The starting design is a nanobody modelled against a helical surface of an Aeromonas tetratricopeptide repeat-containing protein, of which the sequence below may be one domain. All structures and binding effects are computed, so they may be mistaken. Numbering is sequential along each chain.

Target: MASRFWKRQTRLGNRRFALGDHAGALTCYQQALWSAEQQVMIWPEPDEAVAALVVTYHNLADLLLCLSLPERAAEHLCSAQQRLLTLLGDPQQPSRLKEAALSHLSCCRVELLRFLKEQGPNPAVEQALCQGCPFHPTLH

Starting design: QVQLVESGGALVQPGGSLRLSCAASGFTVFFARVRWYRQAPGKEREWVAGMRFSRGVTSYEDSVKGRFTISRDDARNTVYLQMNSLKPEDTAVYYCNVLFMRDYWGQGTQVTVSS

A model of the two together, with the target as the first chain:
Amino acid sequence: MASRFWKRQTRLGNRRFALGDHAGALTCYQQALWSAEQQVMIWPEPDEAVAALVVTYHNLADLLLCLSLPERAAEHLCSAQQRLLTLLGDPQQPSRLKEAALSHLSCCRVELLRFLKEQGPNPAVEQALCQGCPFHPTLH
Amino acid sequence: QVQLVESGGALVQPGGSLRLSCAASGFTVFFARVRWYRQAPGKEREWVAGMRFSRGVTSYEDSVKGRFTISRDDARNTVYLQMNSLKPEDTAVYYCNVLFMRDYWGQGTQVTVSS
């Protein structure tokens, strides 16, 4: 139930993005982000709950890059990582959710590195890469 | 339990085409970063193509751009690699890789390009 709304808004956003309806895509992704945040504690699979957060931040960043707003895109990429770090640092969160957050840091790092390669230097992205690396999520 | 099963590898002539499949179970490919790697005999495993999460943004290693296409079918939970204009240097074991919580790997499928 809870995941159906997130998936619907994400698919609708993706379709609107592909058709060039960027305002419509933005609305859909913002609704998807709100949904992922409201459901993070109640989503049946913690890995999917965290993935929904990360995917939505990254979809927003992609849209903003398409709109030639790289600073705003960088903000969303950094926010994805910060959100996971906040989950990891909260002693009130279930351990399965914190494990999912830890595992998804590598996805956040990949997108931050890609941003630097494609868009050039960005101090906020560089700082985020320093903060998120020490666990080394690429070790699998 | 996550499982990835590749299929479609074969012997093919130079200039030929193949379509590799990677059937996933235990998670939804919609959430995952999906990648193809290959490993030729005596060489290191190398990245070939990738597809980001739900939006499906694709990227390719330079030597395969314009020849290979990564795609997915969310209804079948399956990822594909369409390989056209195959060359002998494309001969390798091709691996499906999924990054969801950690890296998951399939067993690989052999592609041989030989005249």

In CDR1, Phe30 and Phe31 gather around the target's Trp6, while Arg33 pairs with its Glu111. In CDR2, Arg52 forms salt bridges to the target's Asp62 and Glu111, Ser54 hydrogen-bonds to its Asn14 and Asn59, and Arg55 rests on its Phe17. In CDR3, Leu99, Phe100 and Met101 cover the target around Asp47, His104 and Cys107. Each variant is compared with the parent sequence, the best design up to that point.

Introducing three changes into the binder, phenylalanine 31 to arginine, arginine 55 to tyrosine and aspartate 103 to leucine, leaves its predicted affinity about the same. The pose, however, differs. Position 31 leaves the target's Trp6 and only brushes Arg11 and Asn14, position 55 moves from the target's Phe17 to Ala18, and the new leucine meets the target's His104 and Cys107. Gains may offset losses, and the parent sequence stays.

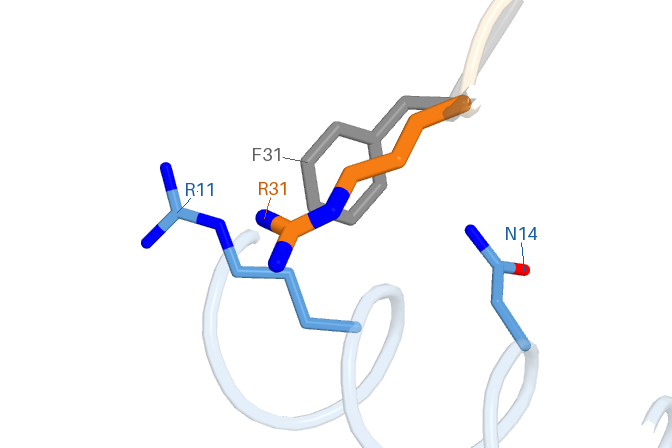
Phenylalanine 31 to arginine near the target's Arg11 and Asn14, with the old binder laid onto the new pose (old side chain gray, new one orange, target residues blue). In every panel, a dashed line is a polar contact in that particular model; the text follows the consensus of the predictions, so the two can differ.

The aspartate 103 to threonine variant is predicted to engage the target less strongly than the parent sequence does, and is dropped. It cannot be placed reliably. This CDR3 aspartate only grazes the target's Thr138, so its contacts do not explain the loss.

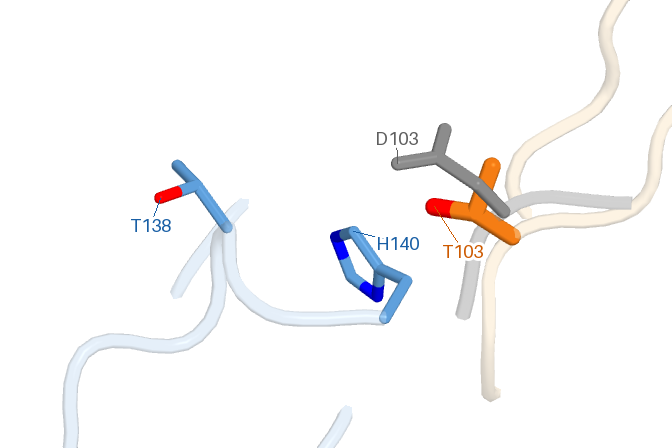
Aspartate 103 to threonine, overlaid on the parent's pose, with the target's Thr138 and His140.

As far as predicted binding goes, phenylalanine 30 to asparagine is detrimental. The ring lies against the target's Trp6, Thr10 and Arg11, and without it the pose is uncertain. A small polar amide probably cannot cover that surface, and phenylalanine stays.

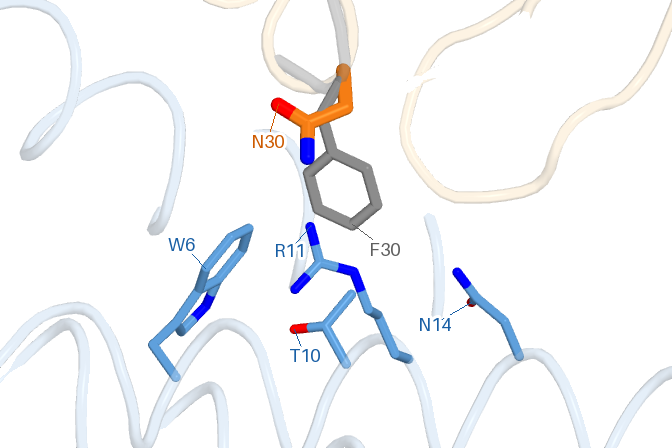
Phenylalanine 30 to asparagine, overlaid on the parent's pose, with the target's Trp6, Thr10 and Arg11.

Changing phenylalanine 53 to valine leaves the computed affinity essentially unchanged. This CDR2 ring only skims the target's His58, and valine makes no lasting contact, so there seems little to lose here. The change is not carried forward.

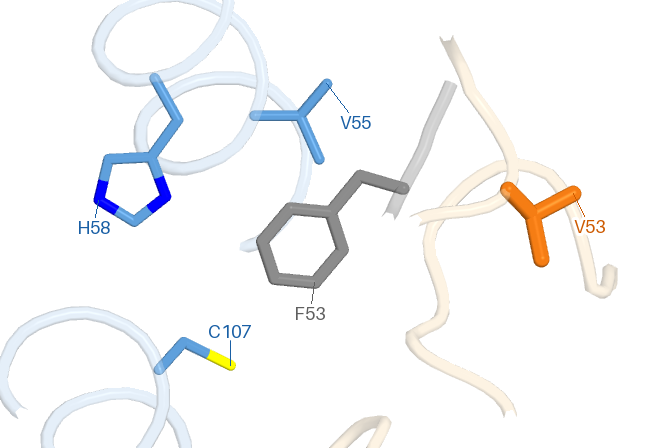
Phenylalanine 53 to valine, with the target's Val55, His58 and Cys107.

The variant with phenylalanine 31 to arginine alone is expected to bind less strongly than the parent sequence, and is discarded. The ring sits among the target's Trp6, Lys7, Glu48, Ala51 and Ala52, a partly nonpolar patch that probably suits a flexible, charged side chain poorly. No dependable pose emerges, which suggests that the accompanying changes compensate for this arginine in the first variant.

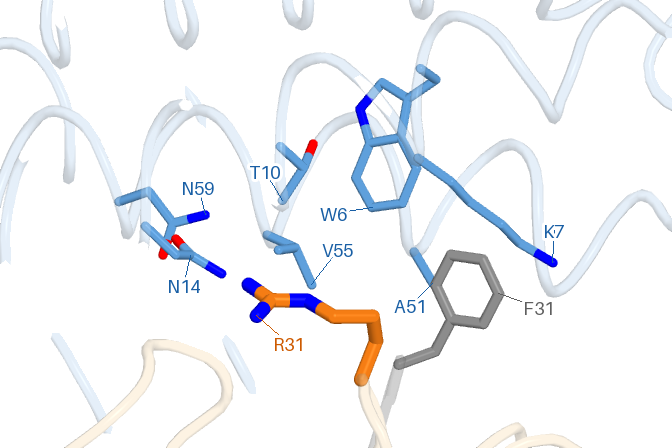
Phenylalanine 31 to arginine, overlaid on the parent's pose, with the target's Trp6, Lys7 and Ala51.

Together, phenylalanine 31 to tryptophan, serine 54 to asparagine and arginine 55 to glycine are detrimental to predicted binding. They enlarge the ring beside the target's Trp6, alter a partner of its Asn14 and Asn59, and remove the side chain on its Phe17. The placement becomes doubtful, no single change can be blamed, and none is kept.

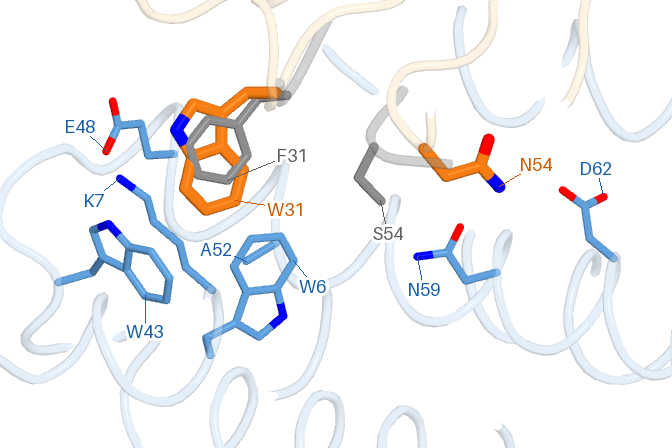
Phenylalanine 31 to tryptophan and serine 54 to asparagine, overlaid on the parent's pose, with the target's Trp6, Glu48 and Asn59.

Changing serine 54 to alanine lowers the predicted affinity. Serine bonds to the target's Asn59 and, through a backbone hydrogen bond, to Asn14. Alanine lacks only the hydroxyl yet yields no trustworthy pose, so side-chain hydrogen bonding probably matters here. Serine stays.

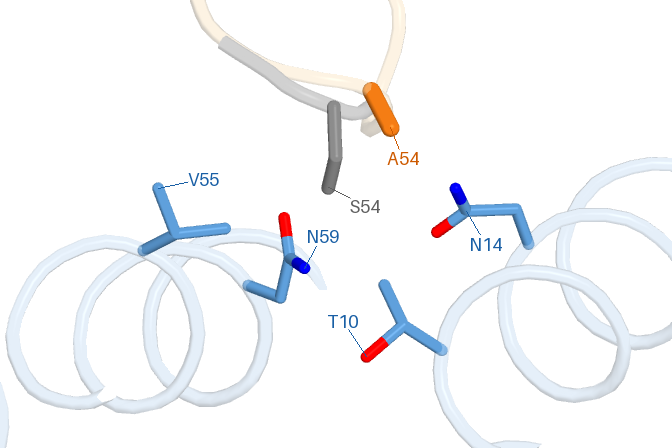
Serine 54 to alanine, overlaid on the parent's pose, with the target's Asn14 and Asn59.

The arginine 55 to lysine variant is modelled as binding less strongly than the parent sequence, and is set aside. Its pose is unresolved although the charge is preserved. Lysine may be a poor substitute for the flat guanidinium group of arginine beside the target's Phe17.

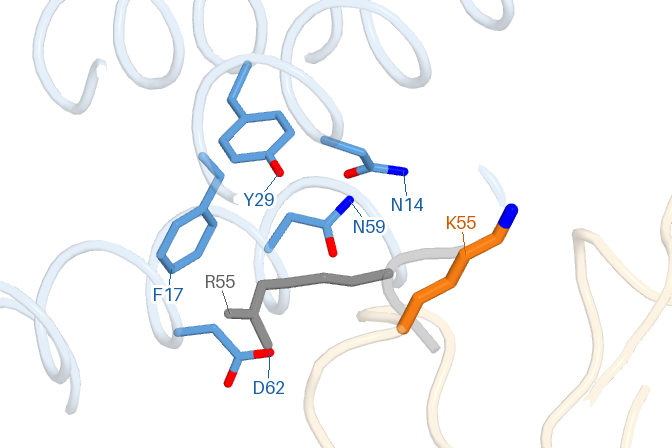
Arginine 55 to lysine, overlaid on the parent's pose, with the target's Phe17, Asn59 and Asp62.

For predicted binding, the combination of threonine 28 to serine, serine 59 to threonine and phenylalanine 100 to tyrosine is beneficial, and it becomes the parent sequence. The contacts do not explain the gain. Position 28 shifts a glancing contact from the target's Glu48 to Lys7, and position 59 has no stable partner before or after. Tyr100 touches the target's Asp47, Glu48 and His104 more lightly than the phenylalanine it replaces. No change can be credited individually.

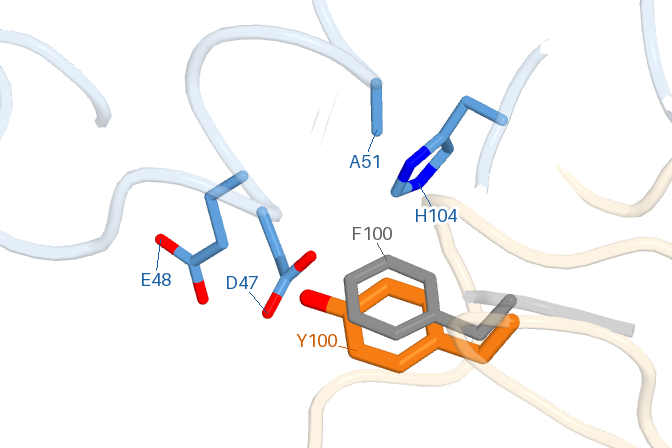
Phenylalanine 100 to tyrosine, with the target's Asp47, Glu48, Ala51 and His104.

Changing serine 28 to glycine sharply decreases the predicted affinity and leaves the binder without a reliable placement. Serine's faint contact with the target's Lys7 hardly accounts for this, though glycine may make CDR1 too flexible. Serine is retained.

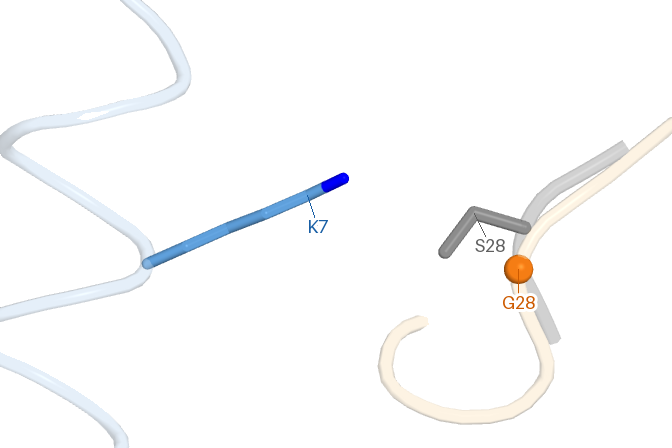
Serine 28 to glycine, overlaid on the parent's pose, with the target's Lys7.

The arginine 55 to asparagine variant is predicted to engage the target far more strongly than the parent sequence, which it replaces. In that parent, the arginine lies against the target's Asn59 and forms a salt bridge with Asp62. Asparagine instead hydrogen-bonds to both and also touches Phe17. A compact amide that can both donate and accept hydrogen bonds appears to fit better than a long cation. Elsewhere, the binder's Phe31 gains contact with the target's Val55, Ser54 bonds to its Asn59, and Arg33 settles against its Arg114, while Arg52 no longer lies near that like charge.

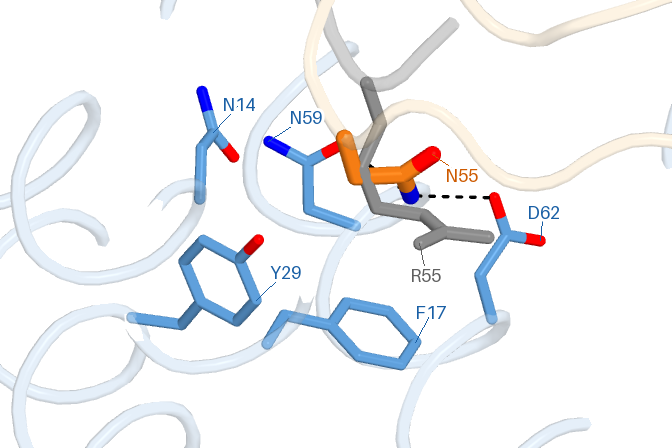
Arginine 55 to asparagine, with the target's Phe17, Asn59 and Asp62.

In terms of computed binding, arginine 33 to tyrosine is detrimental and is not kept. Tyrosine still lies against the target's Arg114 but loses the salt bridge to Glu111, and the binder's Arg52 again comes close to Arg114. The salt bridge seems worth more than relief from repulsion at position 33.

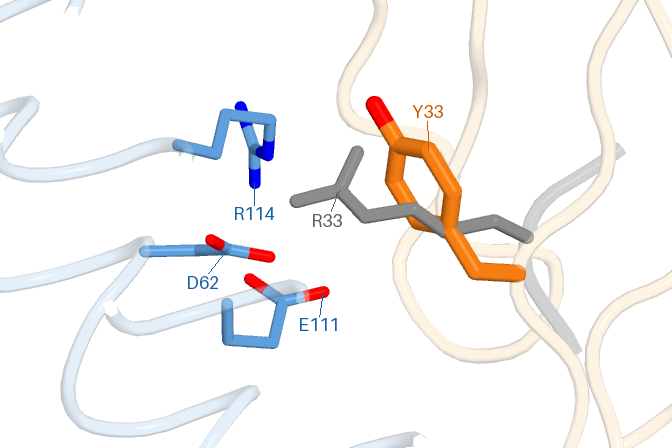
Arginine 33 to tyrosine, with the target's Glu111 and Arg114.

Introducing phenylalanine 31 to tyrosine, arginine 33 to serine and leucine 99 to valine greatly decreases the predicted affinity, so the parent sequence stands. Tyr31 keeps the target's Trp6 and Ala51 but trades Val55 for Ala52, and Val99 touches the target's Cys107 as well as Val110. Ser33 scarcely reaches the target's Glu111, and the binder's Arg35 now approaches the like-charged Arg114. The lost salt bridge is a plausible contributor, though its effect is not isolated.

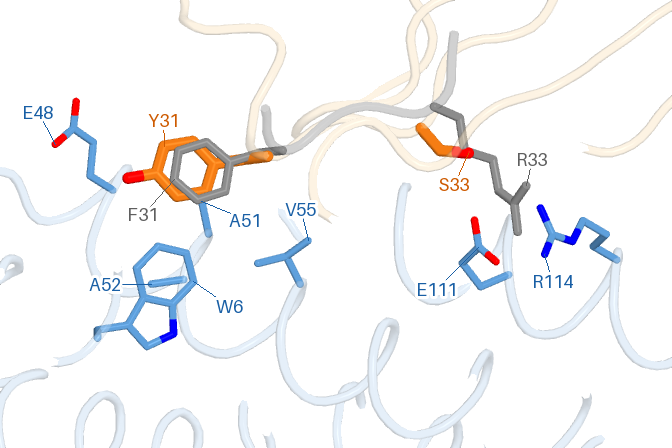
Phenylalanine 31 to tyrosine and arginine 33 to serine, with the target's Trp6, Val55, Glu111 and Arg114.

The asparagine 55 to serine variant is expected to bind far less strongly than the parent sequence, and is discarded. Serine loses the target's Phe17, Asn59 and Asp62 and merely brushes Asn14, presumably because it is too short to replace the amide. The binder's Phe31 also loses the target's Val55, and Arg33 withdraws from the target's Arg114 as the binder's Arg35 nears it.

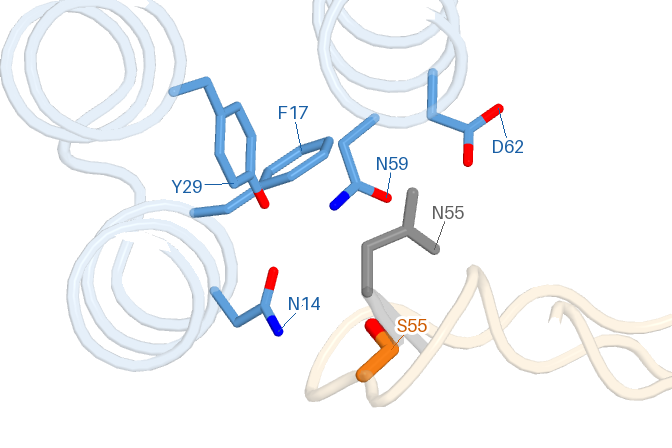
Asparagine 55 to serine, with the target's Asn14, Phe17, Asn59 and Asp62.

As far as predicted binding goes, threonine 59 to aspartate is beneficial, and the variant becomes the parent sequence. This CDR2 threonine only grazes the target's Arg114 and Glu118, whereas aspartate forms a salt bridge with Arg114. Its negative charge may also ease the repulsion between that residue and the binder's Arg33 and Arg52.

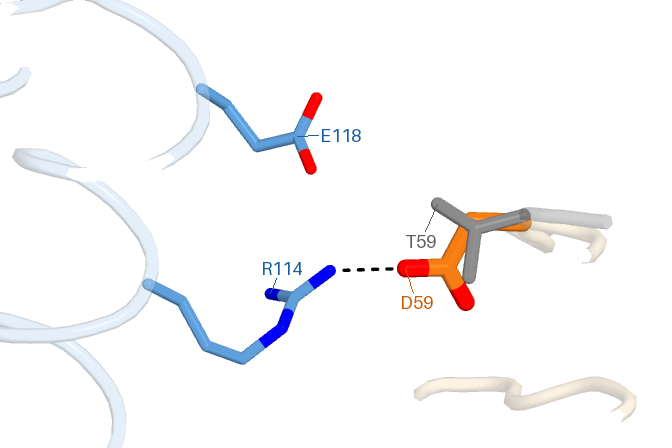
Threonine 59 to aspartate, with the target's Arg114 and Glu118.

Introducing arginine 33 to tryptophan, serine 54 to asparagine and arginine 102 to leucine decreases the computed affinity, and none is kept. Trp33 exchanges the salt bridge to the target's Glu111 for a hydrogen bond, Asn54 preserves the bonds to its Asn14 and Asn59, and Leu102 gives up a faint contact with its Ser106. The binder's Asp59 also loses the target's Arg114, while Phe31 loses Ala52 and Asn55 loses Phe17. The broken salt bridges are a likely cause, but the changes cannot be separated.

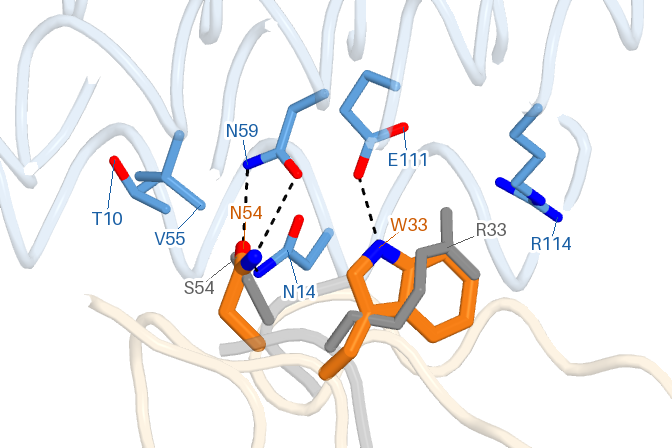
Serine 54 to asparagine and arginine 33 to tryptophan, with the target's Asn14, Asn59, Glu111 and Arg114.

The variant combining arginine 52 to valine, asparagine 55 to tyrosine and leucine 99 to tryptophan is predicted to bind far less strongly than the parent sequence, which stays. No credible pose is found. Valine cannot form salt bridges to the target's Asp62 and Glu111, tyrosine displaces the amide bonded to its Asn59 and Asp62, and tryptophan adds bulk beside its Cys107 and Val110. Any of these could contribute.

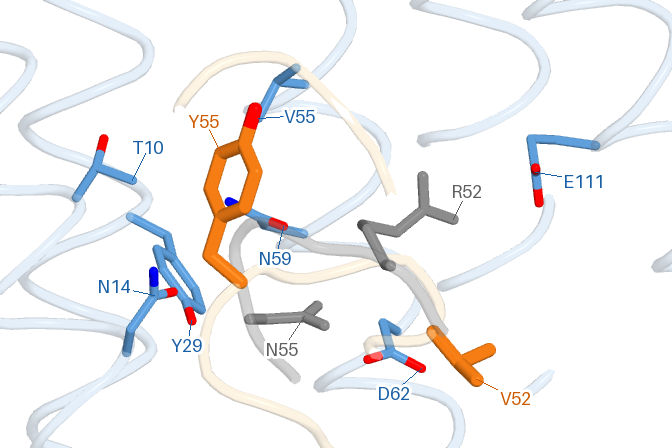
Asparagine 55 to tyrosine and arginine 52 to valine, with the target's Asn59, Asp62 and Glu111.

For modelled binding, arginine 33 to aspartate is strongly detrimental and is not adopted. The binder has no reliable position on the target. Although aspartate might seem suited to the target's Arg114, it probably turns the attraction to Glu111 into repulsion.

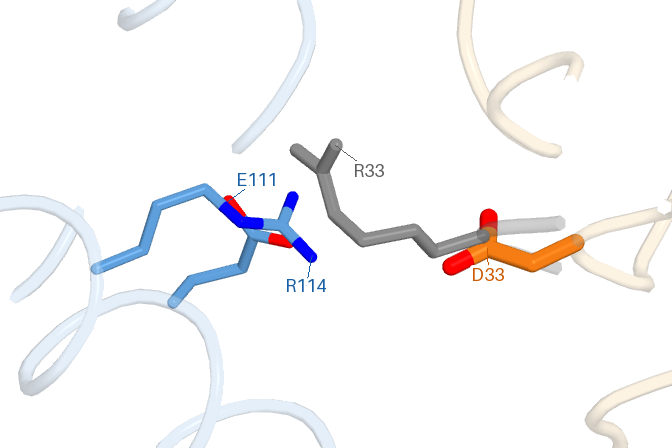
Arginine 33 to aspartate, with the target's Glu111 and Arg114.

The best design overall carries Ser28, Asn55, Asp59 and Tyr100. It is predicted to bind far more strongly than the starting design, with a confidently modelled interface.

Final design: QVQLVESGGALVQPGGSLRLSCAASGFSVFFARVRWYRQAPGKEREWVAGMRFSNGVTDYEDSVKGRFTISRDDARNTVYLQMNSLKPEDTAVYYCNVLYMRDYWGQGTQVTVSS

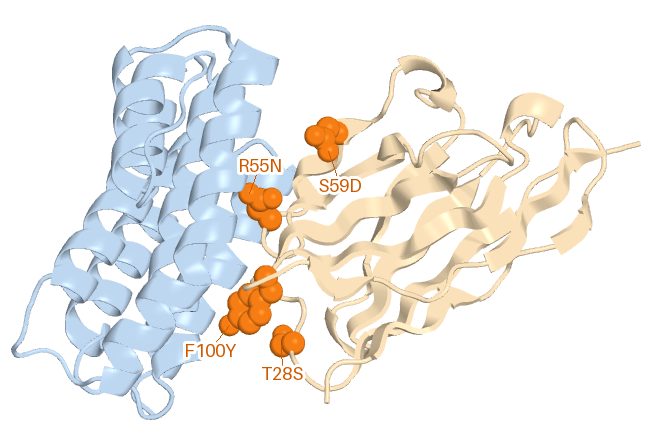
The whole final complex, with the target pale blue, the binder pale orange and side chains that differ from the start as orange spheres.

The predictions favor a binder that matches several kinds of surface on this target. Around the target's Trp6, they favor phenylalanines at binder positions 30 and 31. Around its Asn14, Asn59 and Asp62, they favor compact hydrogen-bonding side chains, serine at 54 and especially asparagine at 55. At the charged patch, they favor arginine at 33 for the target's Glu111 and aspartate at 59 for its Arg114. The binder's Arg52 bridges the target's Asp62 and Glu111, while Leu99, Tyr100 and Met101 cover the region from its His104 to Val110, although none of these positions is tested alone.

The predictions disfavor asparagine at 30, arginine alone at 31, alanine at 54, lysine or serine at 55, and losing or reversing the positive charge at 33. They also disfavor glycine at 28 and threonine at 103, a caution that even positions making little contact with the target may not be free to change.